Student: How does the starting minibinder sit on its target, a ribonuclease H-like protein from an unclassified Dolichocephalovirinae virus?

Target: MNYFLDCEFDGFGGDLLSLALIRQDGAKSLYIILDRAEQPCTPWVEENVKPLLESVPDGLAIWKGLTPADAARTIAAFLLGDDRPHIISDWPDDIAYFCRALMTGPGEMVAKHHLTFEMMRVQSYPTSLEGAVQHNAYWDAMALRHLFSDD

Starting binder: SAEERVRELIRRLRETSDIEEIKALIIQLIRALGDAAQSGKNQELFAELYDEFIEVAKQKAREHGTRALGLN

This is the structural model for those sequences.
């Protein structure tokens, strides 16, 4: 199954703040906010990202305040029943953060069967998604899903 | 068994109205389902239990006037 990924993080090389996975059919989505987001971030992130972390559609369950270990478990639970998840993002940092998020300790990773990854380059994001919020992982992943579906 | 534990945790989550117990049960369910995913066993069964858990968690969030459940 194809899943569209986006992450928000505290500047280049900073800590992961949030992660979204949107299943291609739109029937399942995951949106998590890590406990790191409860701590001070760089000025730009404080101004442009953090105020919008919860600006997602009504009826979406948000897992807030997750430790890295619990985020890993949440991602693994979300992918239950998918033998071959295919993770699509438009930016290499999203894939790097996703892979790091699955690591729960030295030599330990949440079990994955056949994860595959694709960096799908896009030239422009649609601005027409109703209710879309820039700098929010859920909406950025939804935008990517929308572009993929129009193809 | 892992299945019995997940089912019991979901049952307790349905029955409670205590926000602190709801938060504690959600974290226990995330951990139990994450461990089940990591095991690679009974993946179809645990996928169904995950979907049931999410439905109950959404109902609890609505009952408390929030879409975000903080984990402690």
């Amino acid at each position: 199954m194809n899943y569209f990924l986006d992450c928000e993080f505290d500047g280049f090389g900073g800590d992961l703040l949030s992660l979204a996975l949107i299943r291609q059919d739109g029937a399942k989505s995951l949106y998590i906010i890590l406990d790191r987001a409860e701590q001070p971030c760089t000025p730009w992130v404080e101004e442009n990202v953090k105020p919008l972390l919860e600006s997602v559609p009504d009826g979406l369950a948000i897992w807030k305040g997750l430790t890295p270990a619990d985020a890993a478990r949440t991602i693994a639970a979300f992918l239950l029943g998918d033998d071959r998840p295919h993770i699509i993002s438009d930016w290499p940092d999203d894939i790097a953060y996703f892979c790091r998020a699955l690591m729960t300790g030295p030599g330990e990773m949440v079990a994955k069967h056949h994860l595959t990854f694709e960096m799908m380059r896009v030239q422009s994001y649609p601005t027409s998604l109703e209710g879309a919020v820039q700098h929010n992982a859920y909406w950025d992943a939804m935008a990517l899903r929308h572009l993929f579906s129009d193809d | 068994s892992a299945e019995e534990r997940v089912r019991e945790l979901i049952r307790r989550l349905r029955e409670t109205s205590d926000i602190e117990e709801i938060k504690a049960l959600i974290i226990q369910l995330i951990r139990a389902l994450g461990d089940a995913a990591q095991s690679g066993k009974n993946q179809e069964l645990f996928a169904e239990l995950y979907d049931e858990f999410i439905e109950v968690a959404k109902q609890k969030a609505r009952e408390h006037g929030t879409r975000a459940l903080g984990l402690n």

Tutor: Its second and third helices cover target Trp63, Leu80 and the helix bearing Asp70 and Arg73. Its tail follows the target loop around Ile62. All structures and outcomes here are computed, not measured. Each mutant is compared with the reference, the best binder so far.

Student: Would Arg67 to Asn, in the tail, change binding?

Tutor: Yes, predicted binding strengthens, making this the reference. Arg bonds to target Val56's backbone and pairs with Asp58. Asn instead hydrogen-bonds to the backbone of target Pro57 and Gly59, and its own backbone pairs with Ile62. A short polar side chain probably lets the tail lie closer.

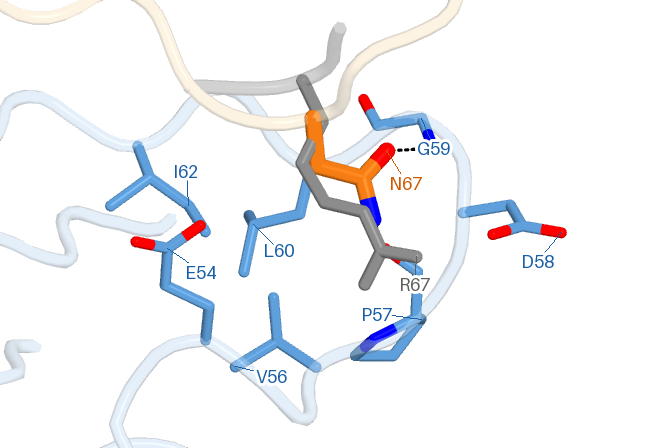
Arg67 to Asn near target Val56 to Ile62, with the old side chain gray, the new orange and target residues blue. Each close-up shows one of several predicted models, with close polar atoms joined by dashes; the description keeps to bonds found in a majority of the models.

Student: How would you classify Arg31 to Gln, in helix two, with Ile54 to Phe, in helix three?

Tutor: Enhancing, by prediction, so both carry forward. Gln31 keeps touching target Arg73 but gives up the Asp70 salt bridge. Position 54 shifts from target Trp63 to Ala61, and binder Asn67 gains a bond to target Leu60's backbone. Neither mutation can be credited alone.

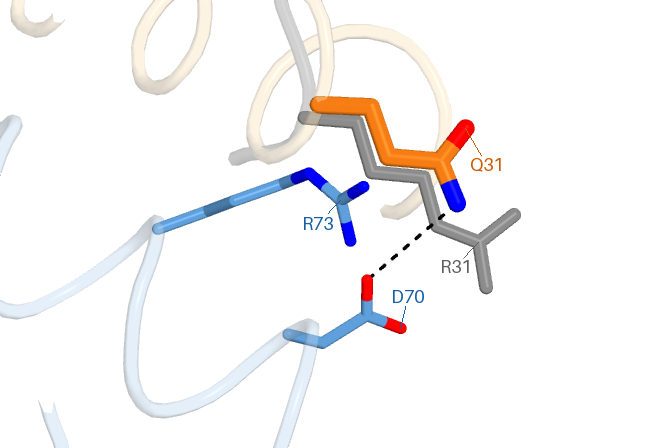
Arg31 to Gln beside target Asp70 and Arg73.

Student: Does Asn72 to Thr, at the tail's tip, improve affinity?

Tutor: No, predicted affinity holds steady, and the reference stays. Both small polar residues hydrogen-bond to target Lys64's backbone.

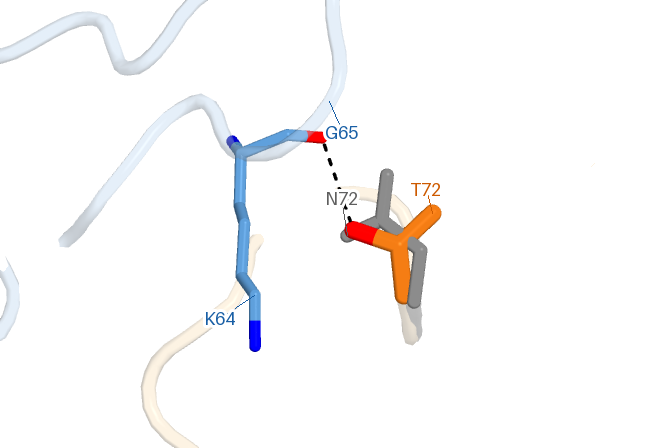
Asn72 to Thr beside target Lys64 and Gly65.

Student: Is Phe54 to Met good or bad for binding?

Tutor: Neither, in the model, so Phe stays. Phe rests on target Ala61, while Met only grazes Trp63. The ring seems dispensable.

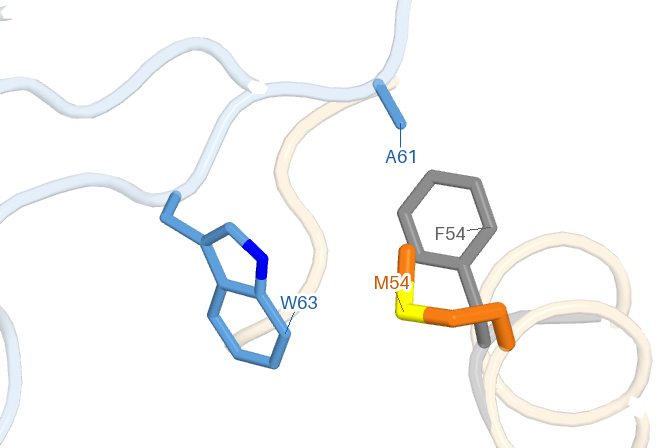
Phe54 to Met beside target Ala61 and Trp63.

Student: Does Gly34 to Met, in helix two, lose or gain affinity?

Tutor: It is predicted to lose heavily, with no reliable binding pose. Gly lightly touches target Arg73 and Ala77, so a long side chain probably cannot fit between the helices.

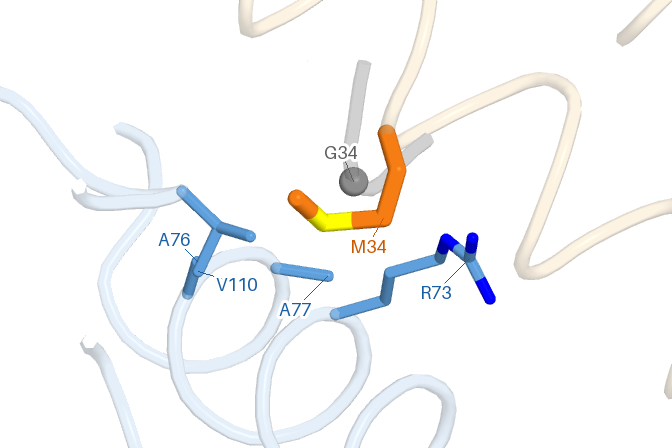
Gly34 to Met near target Arg73, Ala76 and Ala77.

Student: Does Ala37 to Tyr, one turn along, damage binding?

Tutor: Severely, the prediction says, and the placement becomes uncertain. Ala nestles against target Ala76 and Leu80, likely leaving no room for a ring.

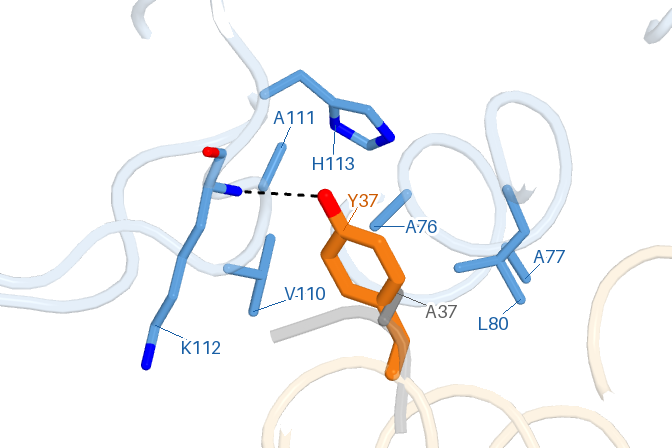
Ala37 to Tyr near target Ala76, Leu80 and Val110.

Student: Would Asn67 to Phe bind any differently?

Tutor: Yes, far more weakly in the model. Phe touches target Gly59 and keeps the backbone pairing with Ile62, but its ring cannot replace Asn's hydrogen bond to Leu60. That polar anchor seems important.

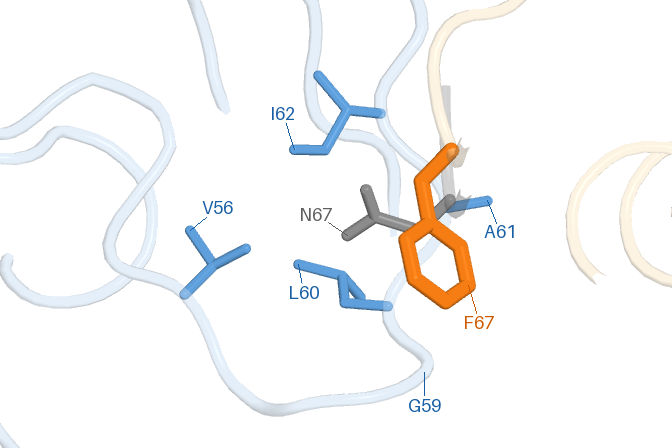
Asn67 to Phe near target Gly59, Leu60 and Ile62.

Student: How do you rate Gln31 to Arg, Gly34 to Ala and, in the tail, Leu69 to Pro?

Tutor: As a predicted enhancement, and the new reference. Arg31 restores the salt bridge to target Asp70, though near the like-charged Arg73. Ala34 packs against that arginine. Pro69 cannot donate Leu's backbone bond to target Ile62, but still contacts Ala61 and Trp63 and may stiffen the tail. Their separate contributions are unknown.

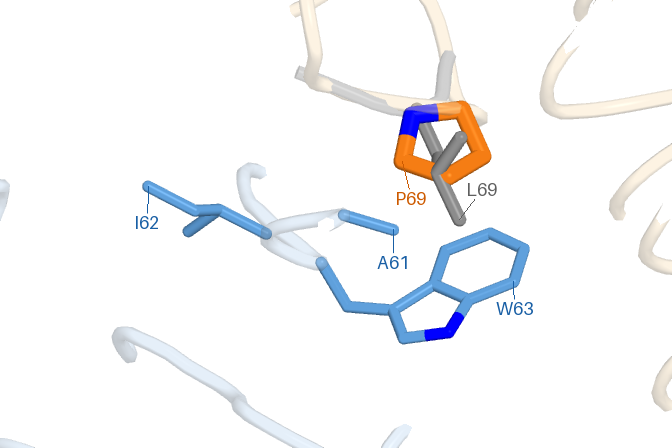
Leu69 to Pro beside target Ala61, Ile62 and Trp63.

Student: Is affinity improved by Ile26 to Leu in helix two, with Gln43 to Tyr in helix three?

Tutor: No, computed affinity drops sharply. Leu26 still meets target Trp63. Tyr43 trades a hydrogen bond to target Lys112 for bonds to Leu79 and His113. Meanwhile binder Phe54 and Lys58 lose target Ala61, so either mutation may unsettle helix three.

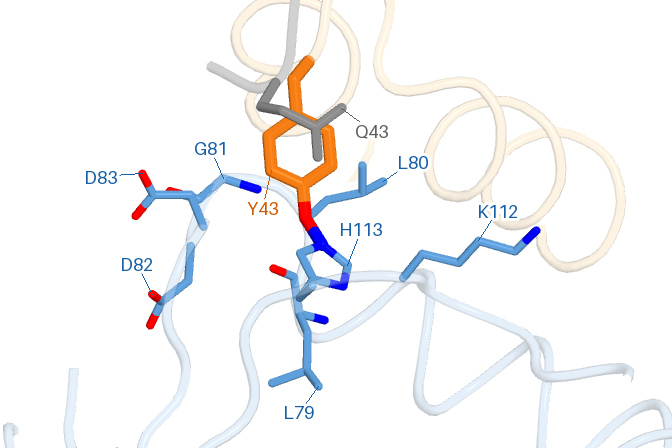
Gln43 to Tyr near target Leu79, Leu80, Lys112 and His113.

Student: Good or bad: Glu44 to Asp in helix three, Asn67 to Tyr and Asn72 to Asp?

Tutor: Very bad, as modelled. Position 44 has little contact either way. Tyr67 loses the bonds to target Leu60 and Ile62, and Asp72 lets go of Lys64. A loosened tail is the likely cause.

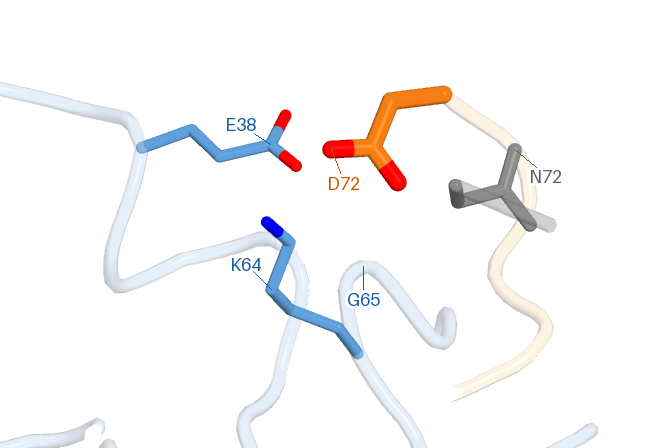
Asn72 to Asp near target Lys64 and Gly65.

Student: Is affinity lost or gained with Gln38 to Leu, in helix two, plus Asn67 to Leu?

Tutor: The predicted loss is large. Leu38 moves from target Val110 to Ala111 and Lys112. Leu67 forfeits both of Asn's hydrogen bonds and merely brushes target Lys64. That echoes Phe67, though Leu38 may contribute.

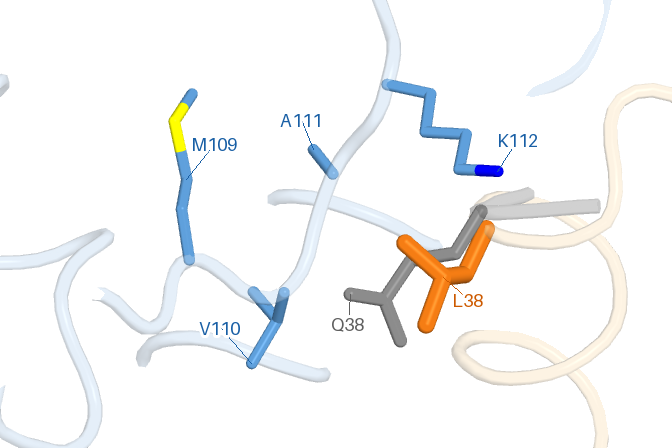
Gln38 to Leu near target Val110, Ala111 and Lys112.

Student: Is binding harmed by Gln38 to Ser with Phe53 to Tyr, in helix three?

Tutor: Yes, predicted binding suffers greatly. Little Ser38 no longer reaches target Val110. Tyr53 stays on target Trp63, but the binder shifts and Asn67 loses its backbone pairing. Either the shorter side chain or the added ring hydroxyl could be responsible.

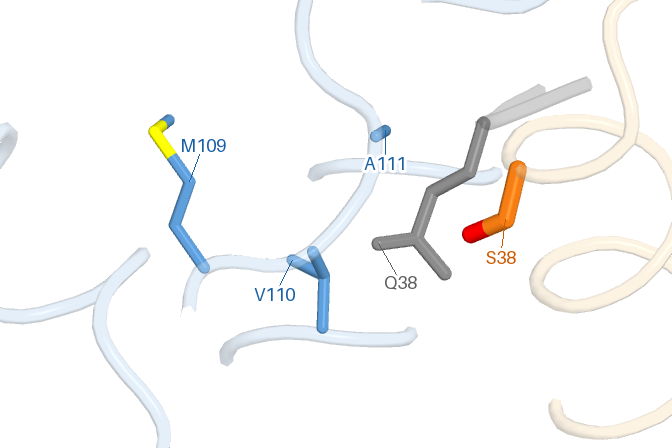
Gln38 to Ser near target Val110 and Ala111.

Student: Would Ala36 to Asp, in helix two, with Gln38 to Met and Phe53 to Ile alter binding?

Tutor: Yes, it is computed to be far weaker, with no trustworthy pose. Ala36 skims target Leu80, a poor neighbor for a charge, and Ile53 removes a ring from target Trp63. Gln38's contact with Val110 is also at stake, so the cause is unresolved.

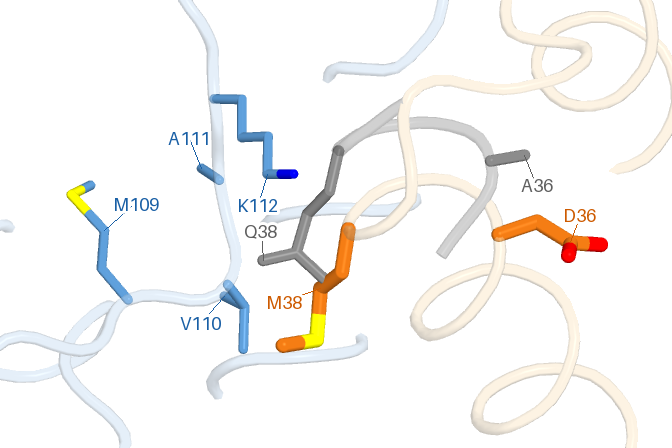
Gln38 to Met and Ala36 to Asp, with target Met109 to Lys112.

Student: How would you class Ala34 to Ser with Ala68 to Pro, in the tail?

Tutor: Strongly detrimental, by prediction. Ser34 keeps the contact with target Arg73. Ala68 grazes target Ile62 and Lys64, whereas Pro meets Ala61, and binder Asn67 and Asn72 each lose a hydrogen bond. Proline may bend the tail away, though Ser34 isn't cleared.

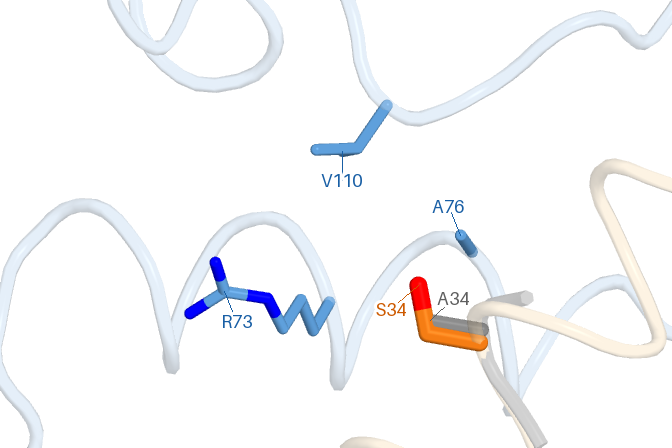
Ala34 to Ser near target Arg73, Ala76 and Val110.

Student: Does Gln38 to Met with Phe46 to Met, in helix three, raise affinity?

Tutor: No, modelled affinity is steady, and the reference stands. Met38 keeps target Val110 and adds Ala111, while Met46 replaces the ring against Leu80. This points to Asp36 or Ile53 in the earlier mutant containing Met38.

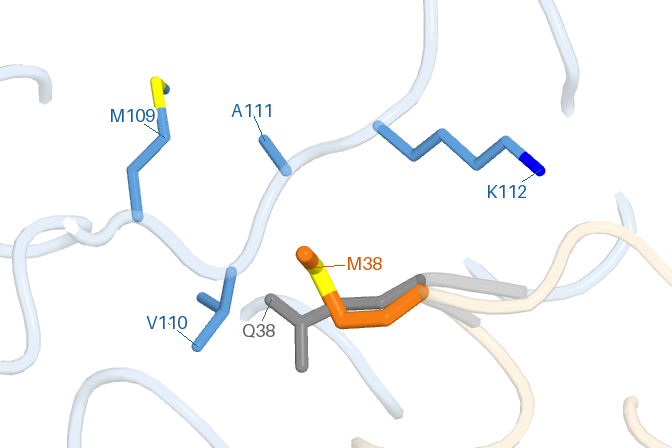
Gln38 to Met beside target Val110 and Ala111.

Student: Are Arg31 to Thr, Tyr50 to Ile and Asn72 to Ala good or bad together?

Tutor: Very bad in the prediction, which finds no dependable pose. They remove the charge facing target Asp70, the helix-three ring on target Ala77 and Phe78, and the tail's polar tip. Which matters most is unclear.

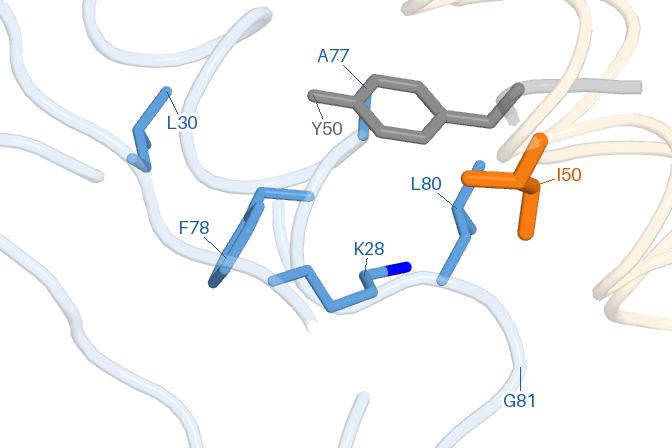
Tyr50 to Ile near target Lys28, Ala77 and Phe78.

Student: Do Phe46 to Leu, Ala68 to Leu and Gly70 to Gln lose or gain affinity?

Tutor: They are expected to lose a great deal. Leu46 still meets target Leu80. Leu68 gains backbone bonds to target Ile62 and Lys64, while binder Asn67 loses its pairing and position 70 drifts from target Trp63 toward Lys64. The tail seems to slip out of register, which the new bonds may not repay.

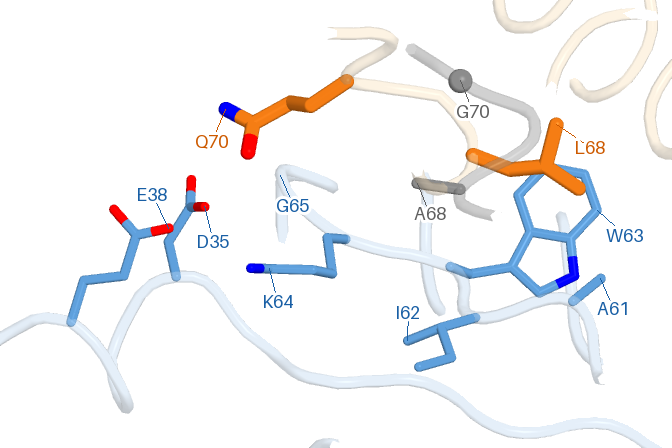
Ala68 to Leu and Gly70 to Gln along target Ala61 to Gly65.

Student: Does Arg31 to Val with Gly70 to Ala damage binding?

Tutor: Yes, badly, in the model. Val31 touches target Arg73 but loses the Asp70 salt bridge, and Ala70 loses Gly's faint contact with target Trp63. Gln31 managed without that bridge, so Val's nonpolar branching or reduced tail flexibility may matter more.

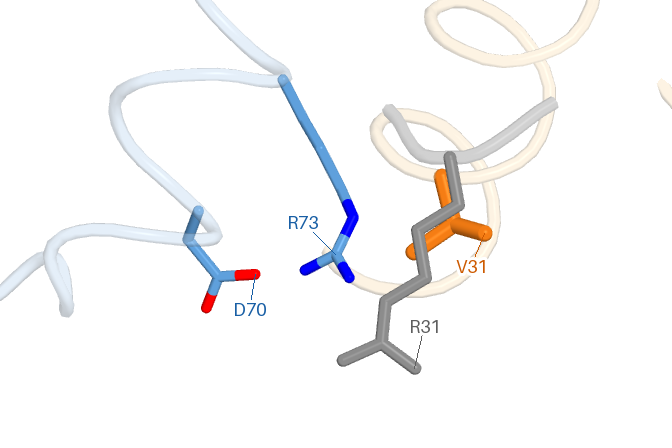
Arg31 to Val beside target Asp70 and Arg73.

Student: Which design comes out best?

Tutor: The one carrying Gly34 to Ala, Ile54 to Phe, Arg67 to Asn and Leu69 to Pro, with Arg31 restored. It is predicted to bind far better than the start, with a confidently modelled interface.

Final binder: SAEERVRELIRRLRETSDIEEIKALIIQLIRALADAAQSGKNQELFAELYDEFFEVAKQKAREHGTNAPGLN

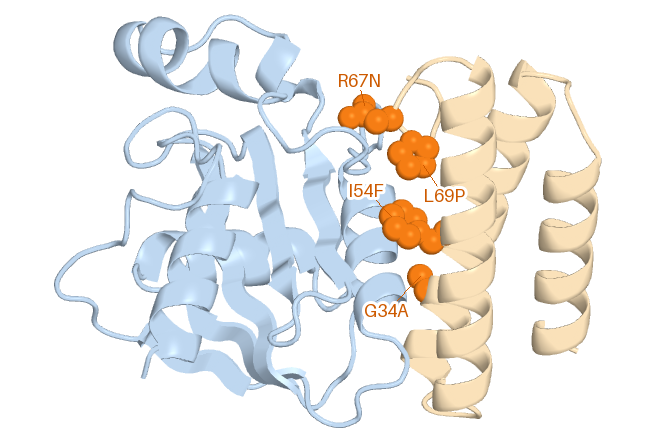
The final complex, with the target pale blue, the binder pale orange and side chains that differ from the start as orange spheres.

Student: What does this target want from a binder?

Tutor: The predictions favor hydrophobic cover for target Trp63, from binder Ile26, Ile30, Phe53, Phe54 and Pro69, and for target Leu80, from binder Leu33, Ala37, Phe46 and Ala47. Binder Tyr50 covers target Ala77 and Phe78, while Arg31 and Asp51 pair with target Asp70 and Lys28. Met is tolerated at binder position 54, and at 38 and 46 together.

They also favor small residues at binder positions 34 and 37, Asn at 67 to grip the target loop's backbone, and Asn or Thr at 72. Avoid bulk at 34 and 37 and aromatic or greasy residues at 67. Be wary of replacing binder Ala68 or Gly70, although the evidence there comes only from combined mutations.